The binder studied here covers a mostly helical face of GlnR, a bacterial helix-turn-helix transcriptional regulator, along with a neighboring loop near the start of the chain. This surface mixes hydrocarbon side chains with polar and charged ones. The binder is a nanobody with three recognition loops, CDR1 to CDR3, and it is numbered sequentially along its chain rather than by an antibody scheme.

Target sequence: MSLSKITAHMVKIDPDMPLYSIGVVEDILGIPQRILRTYEEKGVIRPSRSDTNRRLYSQTDLSKIQYVHYLTHIKKVNLSGVKEIFDLLGKIPAEAREIILAESEQEIQALSEEKKKILHEGAEDIEKEILTK

Starting binder: QVQLVESGGGLVQAGGSLRLSCAASRSSFISFIMGWYRQAPGKQRELVADIFGFGITNYADSVKGRFTIARDNAKNTAYLQMNSLKPEDTAVYYCNARSWFEPDRNLWGQGTQVTVSS

Modelled complex:
Amino acid sequence: MSLSKITAHMVKIDPDMPLYSIGVVEDILGIPQRILRTYEEKGVIRPSRSDTNRRLYSQTDLSKIQYVHYLTHIKKVNLSGVKEIFDLLGKIPAEAREIILAESEQEIQALSEEKKKILHEGAEDIEKEILTK
Amino acid sequence: QVQLVESGGGLVQAGGSLRLSCAASRSSFISFIMGWYRQAPGKQRELVADIFGFGITNYADSVKGRFTIARDNAKNTAYLQMNSLKPEDTAVYYCNARSWFEPDRNLWGQGTQVTVSS
């Protein structure tokens, strides 16, 4: 089954928008599935569910996950802190919020190549410590 | 209020190239995913390519290796470079933008026609 067939799975609100299975999200972002599941368990990311109870992530979920991972992996913020950061970002004007998010763009982009290697080899222990606090 | 304006469509012979542009009227927000969708007559609209706020790109299998999406955040503009065009690429192409902070807010352009003759 091609990636485009999987990604073309429609959300009811906007049936033309792609949805991504957890394995596809892992391939796109380089973030292990167990970490992605933890983001849902802690309430930071809330993907949709298929009729067979499989996680389906939207494009906006992917963007949010990328920022969450930056906060946890680079800035060493635990998931409770991530929730507080999102609450604060939601209370400021959109223009200011975009400026703050843009400041992290270069760090997030530079991380992508190294994080795939690090996350596969040993990030599980580090992420567990960050995610459980 | 943000509006999206597409340009760059037209008639081209098979094997040719076109470059589509999509400009946001106010500002390019890093939290926005920008993308291109297309709809041929009698078919469902389908994703062609999108570019996430932090630079990740995604392409439909049918266009991989031929199309390239990019964004210029300083100009609030997304570009779709379409090379090696085929008659099956004929469709109306729509620009889309969505913010992960306001996921219900879904912005669409008016569409631009791309016609690829054999």
């Amino acid at each position: 089954m091609s990636l485009s067939k999987i990604t073309a799975h429609m959300v009811k609100i906007d049936p033309d928008m792609p949805l991504y299975s957890i394995g596809v999200v892992e391939d796109i972002l380089g973030i292990p599935q167990r970490i992605l599941r933890t983001y849902e368990e802690k309430g930071v990311i809330r993907p949709s569910r298929s009729d067979t109870n499989r996680r389906l992530y939207s494009q906006t979920d992917l963007s949010k996950i990328q920022y969450v991972h930056y906060l946890t992996h680079i800035k060493k913020v635990n998931l409770s802190g991530v929730k507080e950061i999102f609450d604060l970002l939601g209370k400021i004007p959109a223009e200011a919020r975009e400026i703050i998010l843009a400041e992290s763009e270069q760090e997030i982009q530079a991380l992508s190549e190294e994080k795939k290697k690090i996350l596969h080899e040993g990030a599980e222990d580090i992420e567990k410590e960050i995610l459980t606090k | 209020q943000v509006q999206l304006v597409e340009s760059g469509g037209g008639l081209v012979q098979a094997g040719g190239s076109l470059r589509l542009s999509c400009a946001a009227s106010r500002s390019s927000f890093i939290s926005f995913i920008m993308g291109w969708y297309r709809q041929a007559p009698g078919k469902q609209r389908e994703l062609v390519a999108d570019i996430f706020g932090f630079g990740i790109t995604n392409y439909a299998d049918s266009v991989k290796g031929r199309f390239t999406i990019a964004r210029d955040n300083a100009k609030n503009t997304a570009y779709l470079q379409m090379n090696s065009l085929k008659p099956e690429d004929t469709a109306v192409y729509y620009c889309n933008a969505r913010s992960w902070f306001e996921p219900d807010r879904n912005l669409w352009g008016q569409g631009t026609q791309v016609t690829v003759s054999s």

All structures and binding effects here are computed, not measured. Each mutant is built on the baseline, the best design so far, and compared with it. Every mutation is in the binder.

Problem. Could you tell me whether W100→T improves the binder's predicted affinity?

Solution. No, predicted affinity drops sharply. In CDR3, W100 lies against target T60, S63, K64, Y67, F86 and L101, and with threonine the binder cannot be placed reliably. A small polar side chain probably cannot cover the surface that tryptophan's double ring spans.

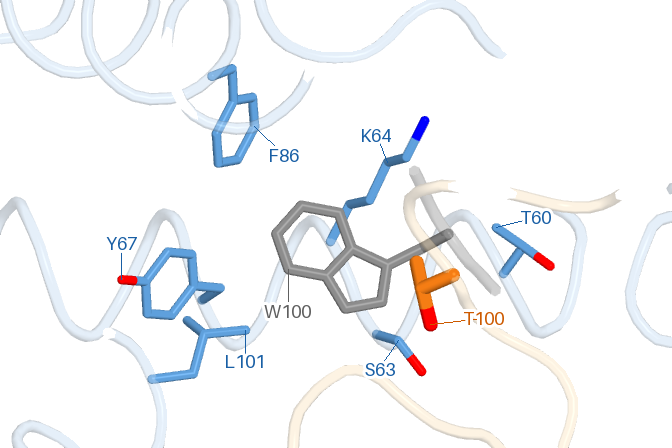
W100→T beside target T60, S63, K64, Y67, F86 and L101, with the old side chain gray, the new one orange and the target's residues blue. Each close-up shows one of several predicted models, with close polar atoms joined by dashes; some don't hold up in repeat predictions, and the text doesn't count them.

Problem. Does the binder attach better after F101→L?

Solution. No, it is predicted to attach far less well. The binder's F101, also in CDR3, rests on target L89, R97 and L101, while the mutant has no dependable arrangement on the target. Leucine is still hydrophobic, so the missing quality may be the ring's reach or flatness.

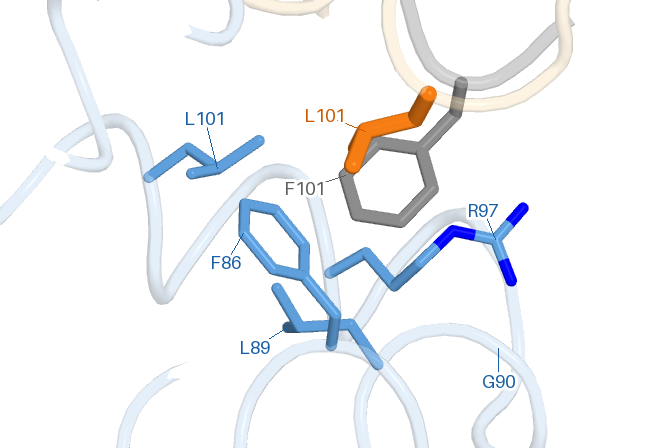
F101→L with target F86, L89, G90, R97 and L101.

Problem. Is binding better after I33→R, or not?

Solution. It is predicted to be worse. I33 in CDR1 touches target Q59, T60 and S63, and arginine leaves the complex uncertain. These neighbors are polar but uncharged, so a long, positive side chain may find neither room nor compensation for its charge.

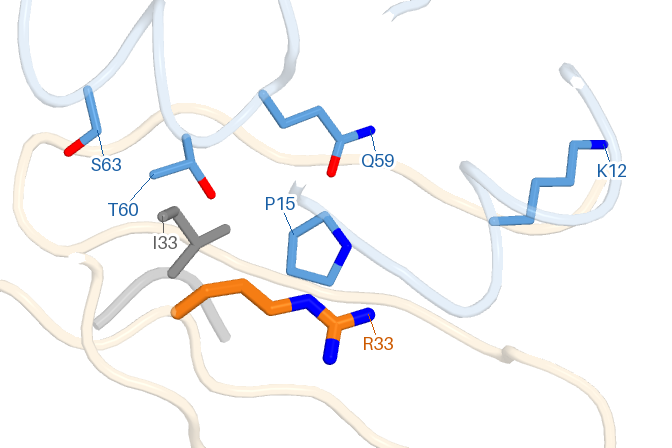
I33→R with target K12, P15, Q59, T60 and S63.

Problem. Consider F52→H. Is it worth making?

Solution. Probably not; binding is predicted to fall. F52 in CDR2 sits against target Q59, L62 and S63, and histidine yields no trustworthy placement. Its ring is more polar, which plausibly makes it a poorer partner for the hydrocarbon of target L62.

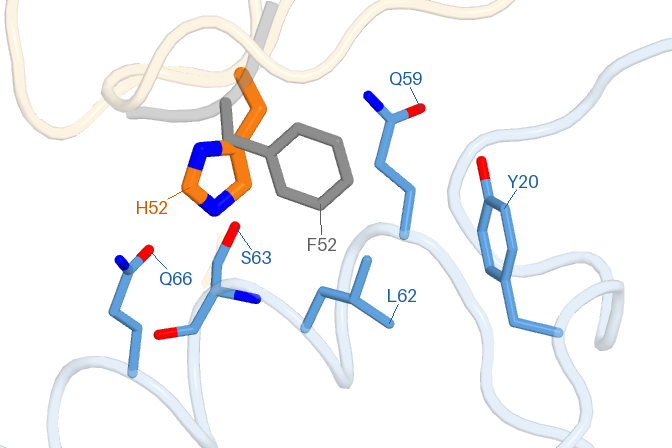
F52→H with target Y20, Q59, L62, S63 and Q66.

Problem. Is I33→N likely to make the binder stickier?

Solution. Yes, it is predicted to be much stickier. Where isoleucine only presses against target Q59, T60 and S63, asparagine forms hydrogen bonds to the Q59 backbone and to S63. A short, neutral amide seems to satisfy polar groups that hydrocarbon merely covers. Elsewhere, binder F101 picks up target F86, and binder F52 leaves target S63. This mutant becomes the baseline.

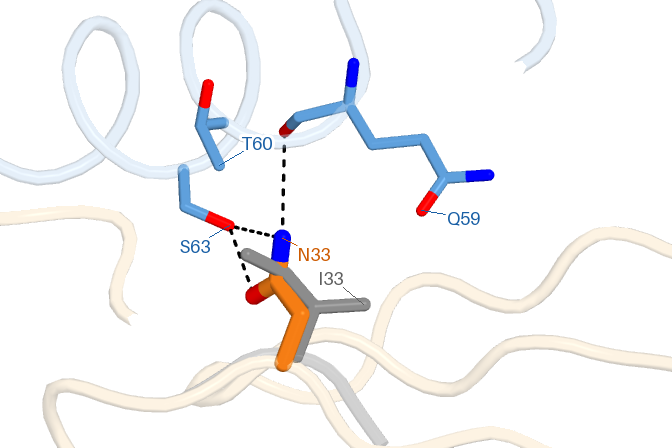
I33→N with target Q59, T60 and S63.

Problem. Would the F52→L mutant be a stronger or a weaker candidate?

Solution. Stronger, the prediction suggests. In this baseline the phenylalanine packs only against target L62, whereas leucine meets both L62 and Q59. A compact, branched side chain may settle here more closely while preserving the hydrophobic contact. The new baseline carries I33→N + F52→L.

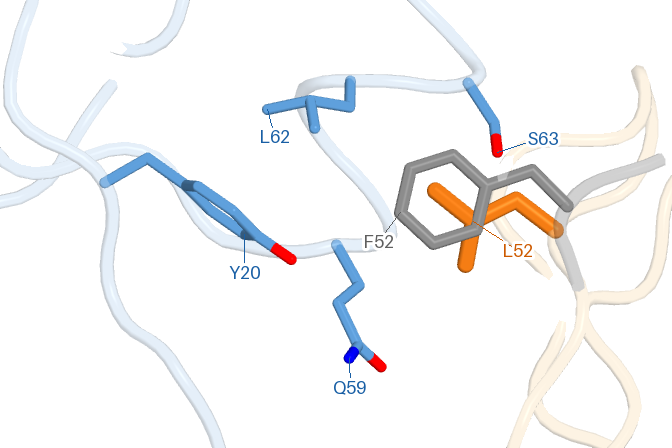
F52→L with target Y20, Q59, L62 and S63.

Problem. Would you say that N33→E improves predicted affinity?

Solution. No, the computed drop is large. Asparagine's hydrogen bonds to the target Q59 backbone and S63 give way to an unresolved complex. Glutamate is longer, negative and normally unable to donate a hydrogen bond from its side chain. Polarity alone appears insufficient, since both charged residues tried here fare poorly.

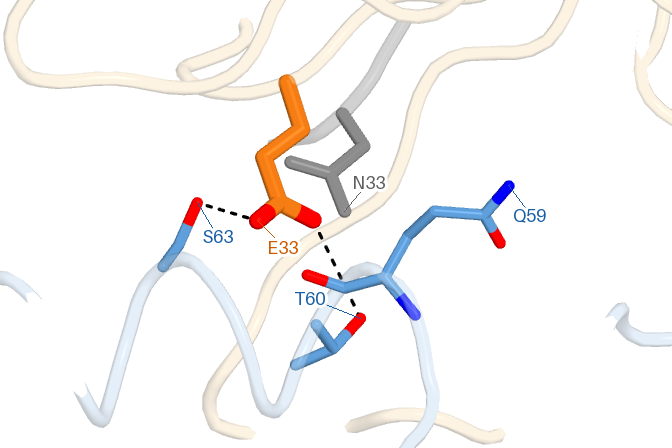
N33→E with target Q59, T60 and S63.

Problem. After L52→Q, does the binder attach better than before?

Solution. No, attachment is predicted to be much poorer. Glutamine still reaches target L62 but loses leucine's contact with target Q59. That small change hardly explains so large a fall, though placing a polar amide beside L62 may be costly, as with histidine.

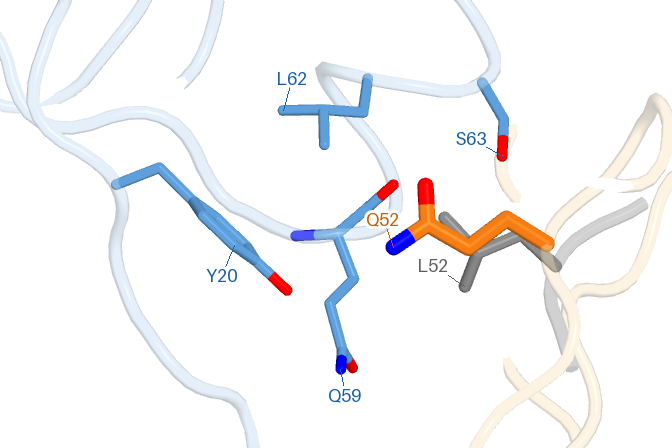
L52→Q with target Y20, Q59, L62 and S63.

Problem. Is binding better with W100→L?

Solution. No, it is modelled as far worse. Tryptophan now touches target T60, S63, K64, Y67 and L101, and leucine produces no convincing bound structure. Hydrophobic character apparently cannot make up for the lost breadth.

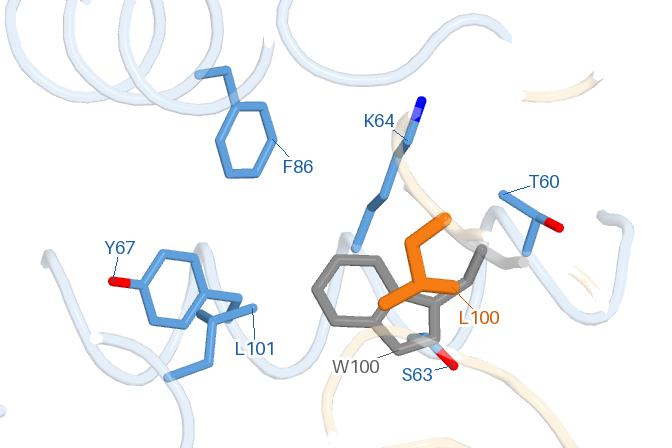
W100→L with target T60, S63, K64, Y67, F86 and L101.

Problem. What about R98→I: is it worth it?

Solution. Probably, yes; a gain in binding is predicted. This CDR3 arginine packs against target M17, whereas isoleucine nestles against target P15, D16 and T60. Binder Y37 and N96 also reach target P15, and a hydrogen bond to target Q59 is gained by binder N33 as one is lost by binder D50. Replacing a long, charged side chain with a compact, nonpolar one may let the proline's loop fit more snugly. The baseline becomes I33→N + F52→L + R98→I.

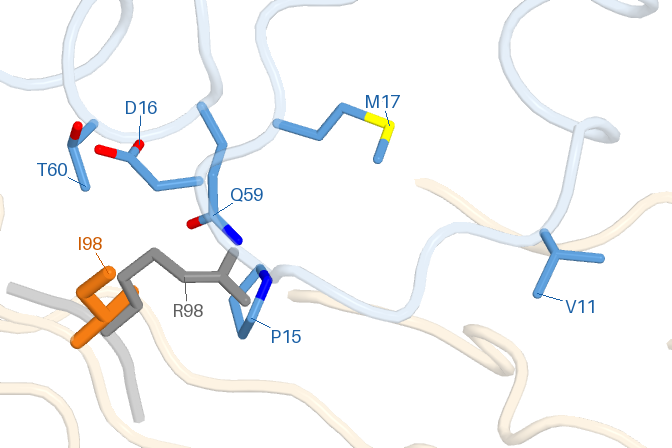
R98→I with target V11, P15, D16, M17, Q59 and T60.

Problem. Should I30→A make the binder stickier?

Solution. No, predicted binding is about unchanged. At this CDR1 position, alanine gives up packing against target E98 and E105 but keeps L101, A102 and the backbone hydrogen bond to E98. That bond needs no particular side chain, which may explain the tolerance. The baseline keeps isoleucine.

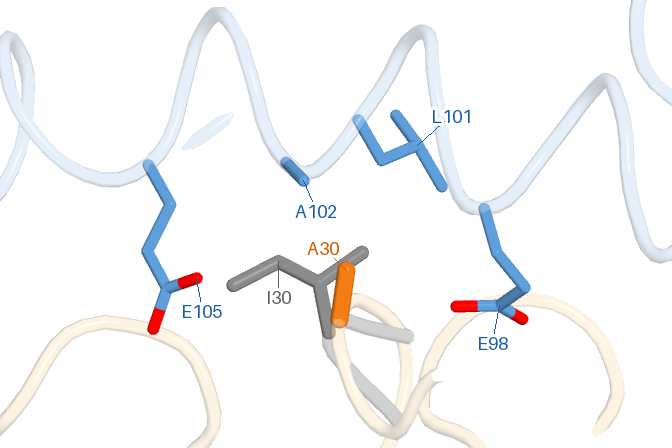
I30→A with target E98, L101, A102 and E105.

Problem. Is the D50→N mutant a stronger or a weaker candidate?

Solution. Neither; it is predicted to be roughly equivalent. D50 in CDR2 forms a salt bridge with target K12, while neutral asparagine only grazes target Q59. Binder Y37 and R45 gain contact with target I13. Either this offsets the loss or the salt bridge contributes little. Aspartate stays.

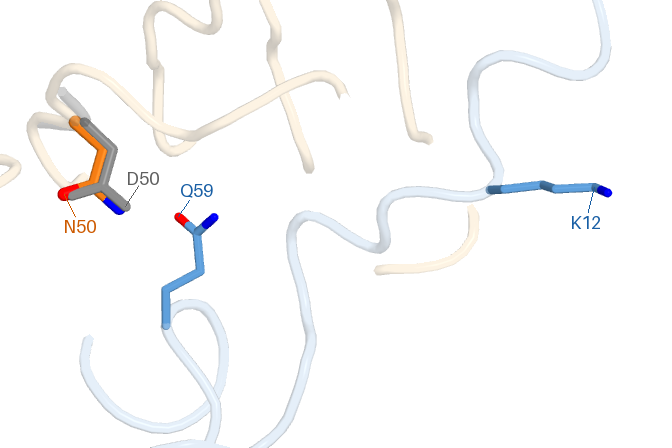
D50→N with target K12 and Q59.

Problem. Can you tell me whether G55→F improves predicted affinity?

Solution. No, predicted affinity falls steeply. This CDR2 glycine just brushes target Q109. Phenylalanine packs against target Q66 and I108, and the loop gains backbone hydrogen bonds to target Q66 and S63. However, the binder shifts, losing a hydrogen bond from N33 to target Q59 and the packing of Y37 on target P15 and L52 on target L62. The added bulk seems to buy local contacts at the expense of the wider fit.

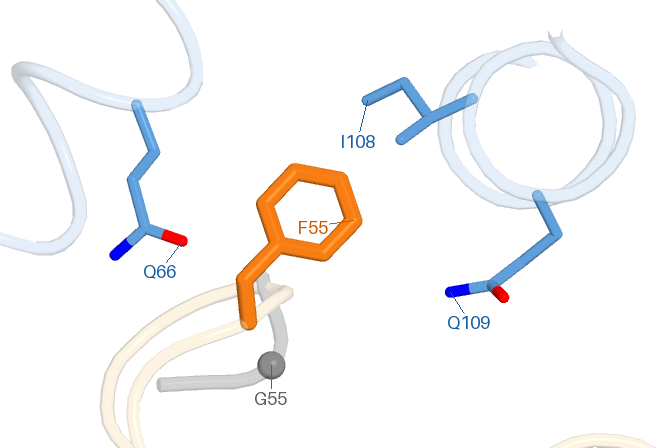
G55→F with target Q66, I108 and Q109, the old binder laid onto the new pose.

Problem. Does F32→R help the binder attach?

Solution. No, it is expected to attach less well. F32 in CDR1 hardly meets target E98, and arginine finds no lasting partner, despite that nearby acid. The binder moves, N33 and L52 each lose a contact with target Q59, and binder N73 loses its hydrogen bond to target E105. The phenylalanine may support the shape of its own loop.

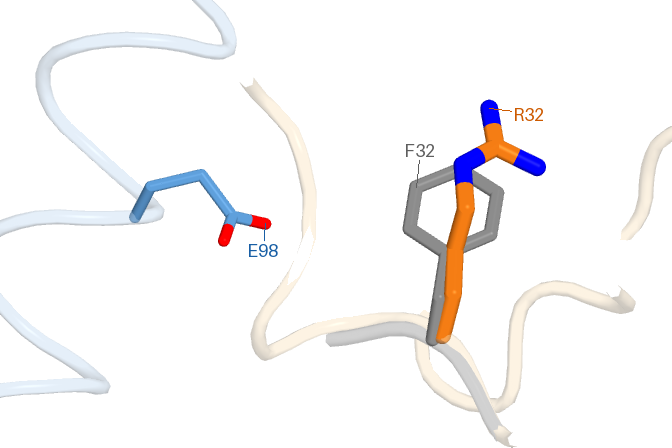
F32→R with target E98.

Problem. Is binding better after W100→F, or not?

Solution. It is predicted to be much worse. Phenylalanine retains target T60, S63, K64 and L101, and trades Y67 for F86. Binder L52 also loses target Q59, and binder F101 exchanges target G90 for L101. These contacts only partly explain the size of the drop, but a single ring seems unable to reproduce tryptophan's fit.

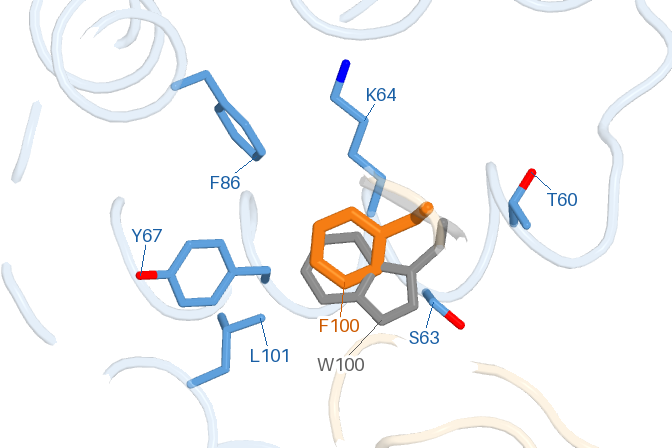
W100→F with target T60, S63, K64, Y67, F86 and L101.

Problem. Is W100→L worth making now that the baseline includes R98→I?

Solution. Probably not; a large loss of binding is again predicted. Leucine touches target T60, S63 and K64 but misses Y67 and L101. The binder slides, weakening the hold of its N33 and L52 on target Q59. Tryptophan's span across two helices may be what keeps the rest in register.

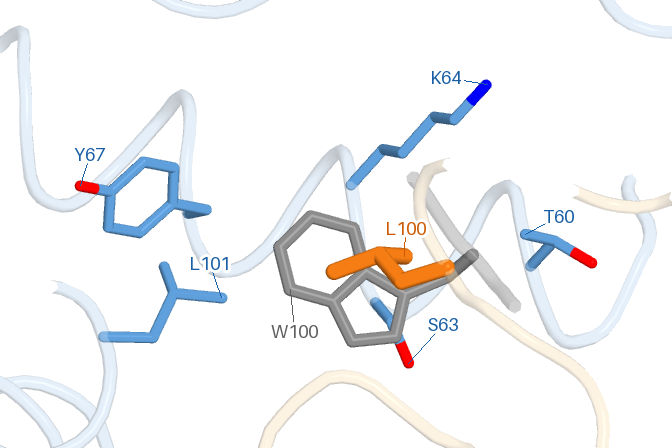
W100→L with target T60, S63, K64, Y67 and L101.

Problem. Is F101→G likely to give a stickier binder?

Solution. No, it is predicted to be far less sticky. The ring rests on target F86, L89, G90 and R97, and without it no reliable complex emerges. Glycine removes the side chain and adds flexibility, but leucine's poor showing suggests that the ring itself matters.

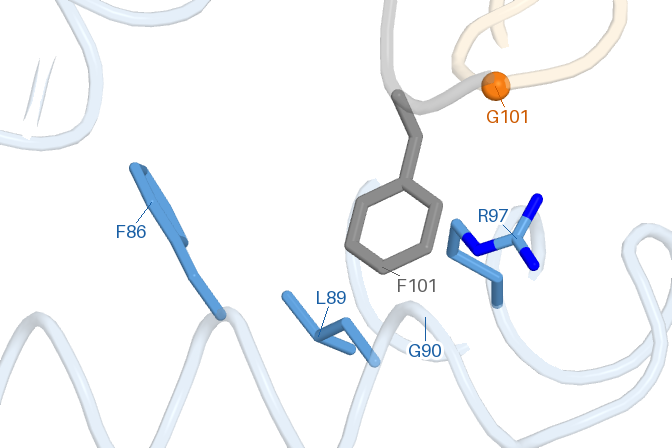
F101→G with target F86, L89, G90 and R97.

Problem. Would L52→M give a stronger or a weaker candidate?

Solution. A much weaker one, by prediction. Methionine keeps target L62 but trades Q59 for L29, and the binder shifts. Binder Y37 moves from target P15 to M17, P18 and Q59, while binder N33 and N73 lose hydrogen bonds to target Q59 and E105, respectively. Methionine is hydrophobic too, so its longer, unbranched shape is the likely difficulty.

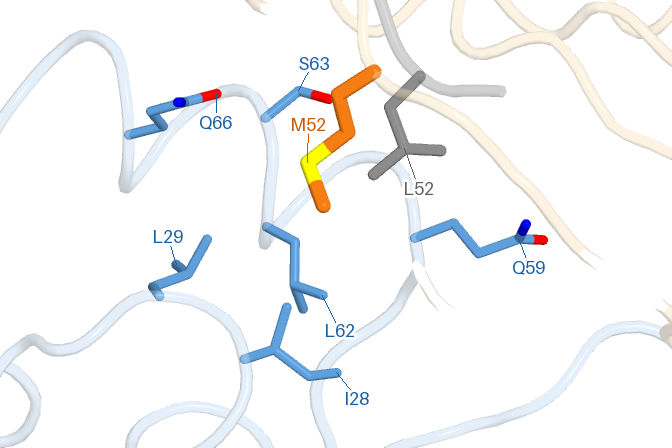
L52→M with target I28, L29, Q59, L62, S63 and Q66.

The best design overall carries I33→N + F52→L + R98→I. It is predicted to bind far better than the starting binder, and its interface is modelled with confidence.

Final binder: QVQLVESGGGLVQAGGSLRLSCAASRSSFISFNMGWYRQAPGKQRELVADILGFGITNYADSVKGRFTIARDNAKNTAYLQMNSLKPEDTAVYYCNAISWFEPDRNLWGQGTQVTVSS

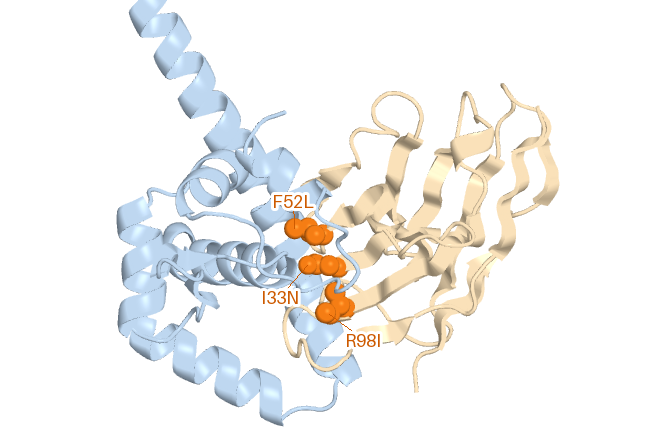
The whole final complex, with the target pale blue, the binder pale orange and the side chains that differ from the start as orange spheres.

The predictions favor two aromatic anchors in CDR3: tryptophan at binder position 100, spanning target T60, S63, K64, Y67 and L101, and phenylalanine at binder position 101, against target F86, L89, G90 and R97. They also favor a short, neutral amide at binder position 33 for target Q59 and S63, leucine at 52 for target L62 and Q59, and a compact hydrophobic residue at 98 beside target P15. Binder F54 packs against target Q66, Y67, E105 and I108, though no mutant tests its importance. Binder positions 30 and 50 appear more forgiving, tolerating alanine and asparagine, respectively.

The predictions argue against shrinking either anchor, placing a charge at binder position 33, using a polar or long unbranched side chain at 52, adding bulk at 55, or replacing the phenylalanine at 32 with arginine. Extra contacts appear to be of little use when they pull the binder away from this arrangement.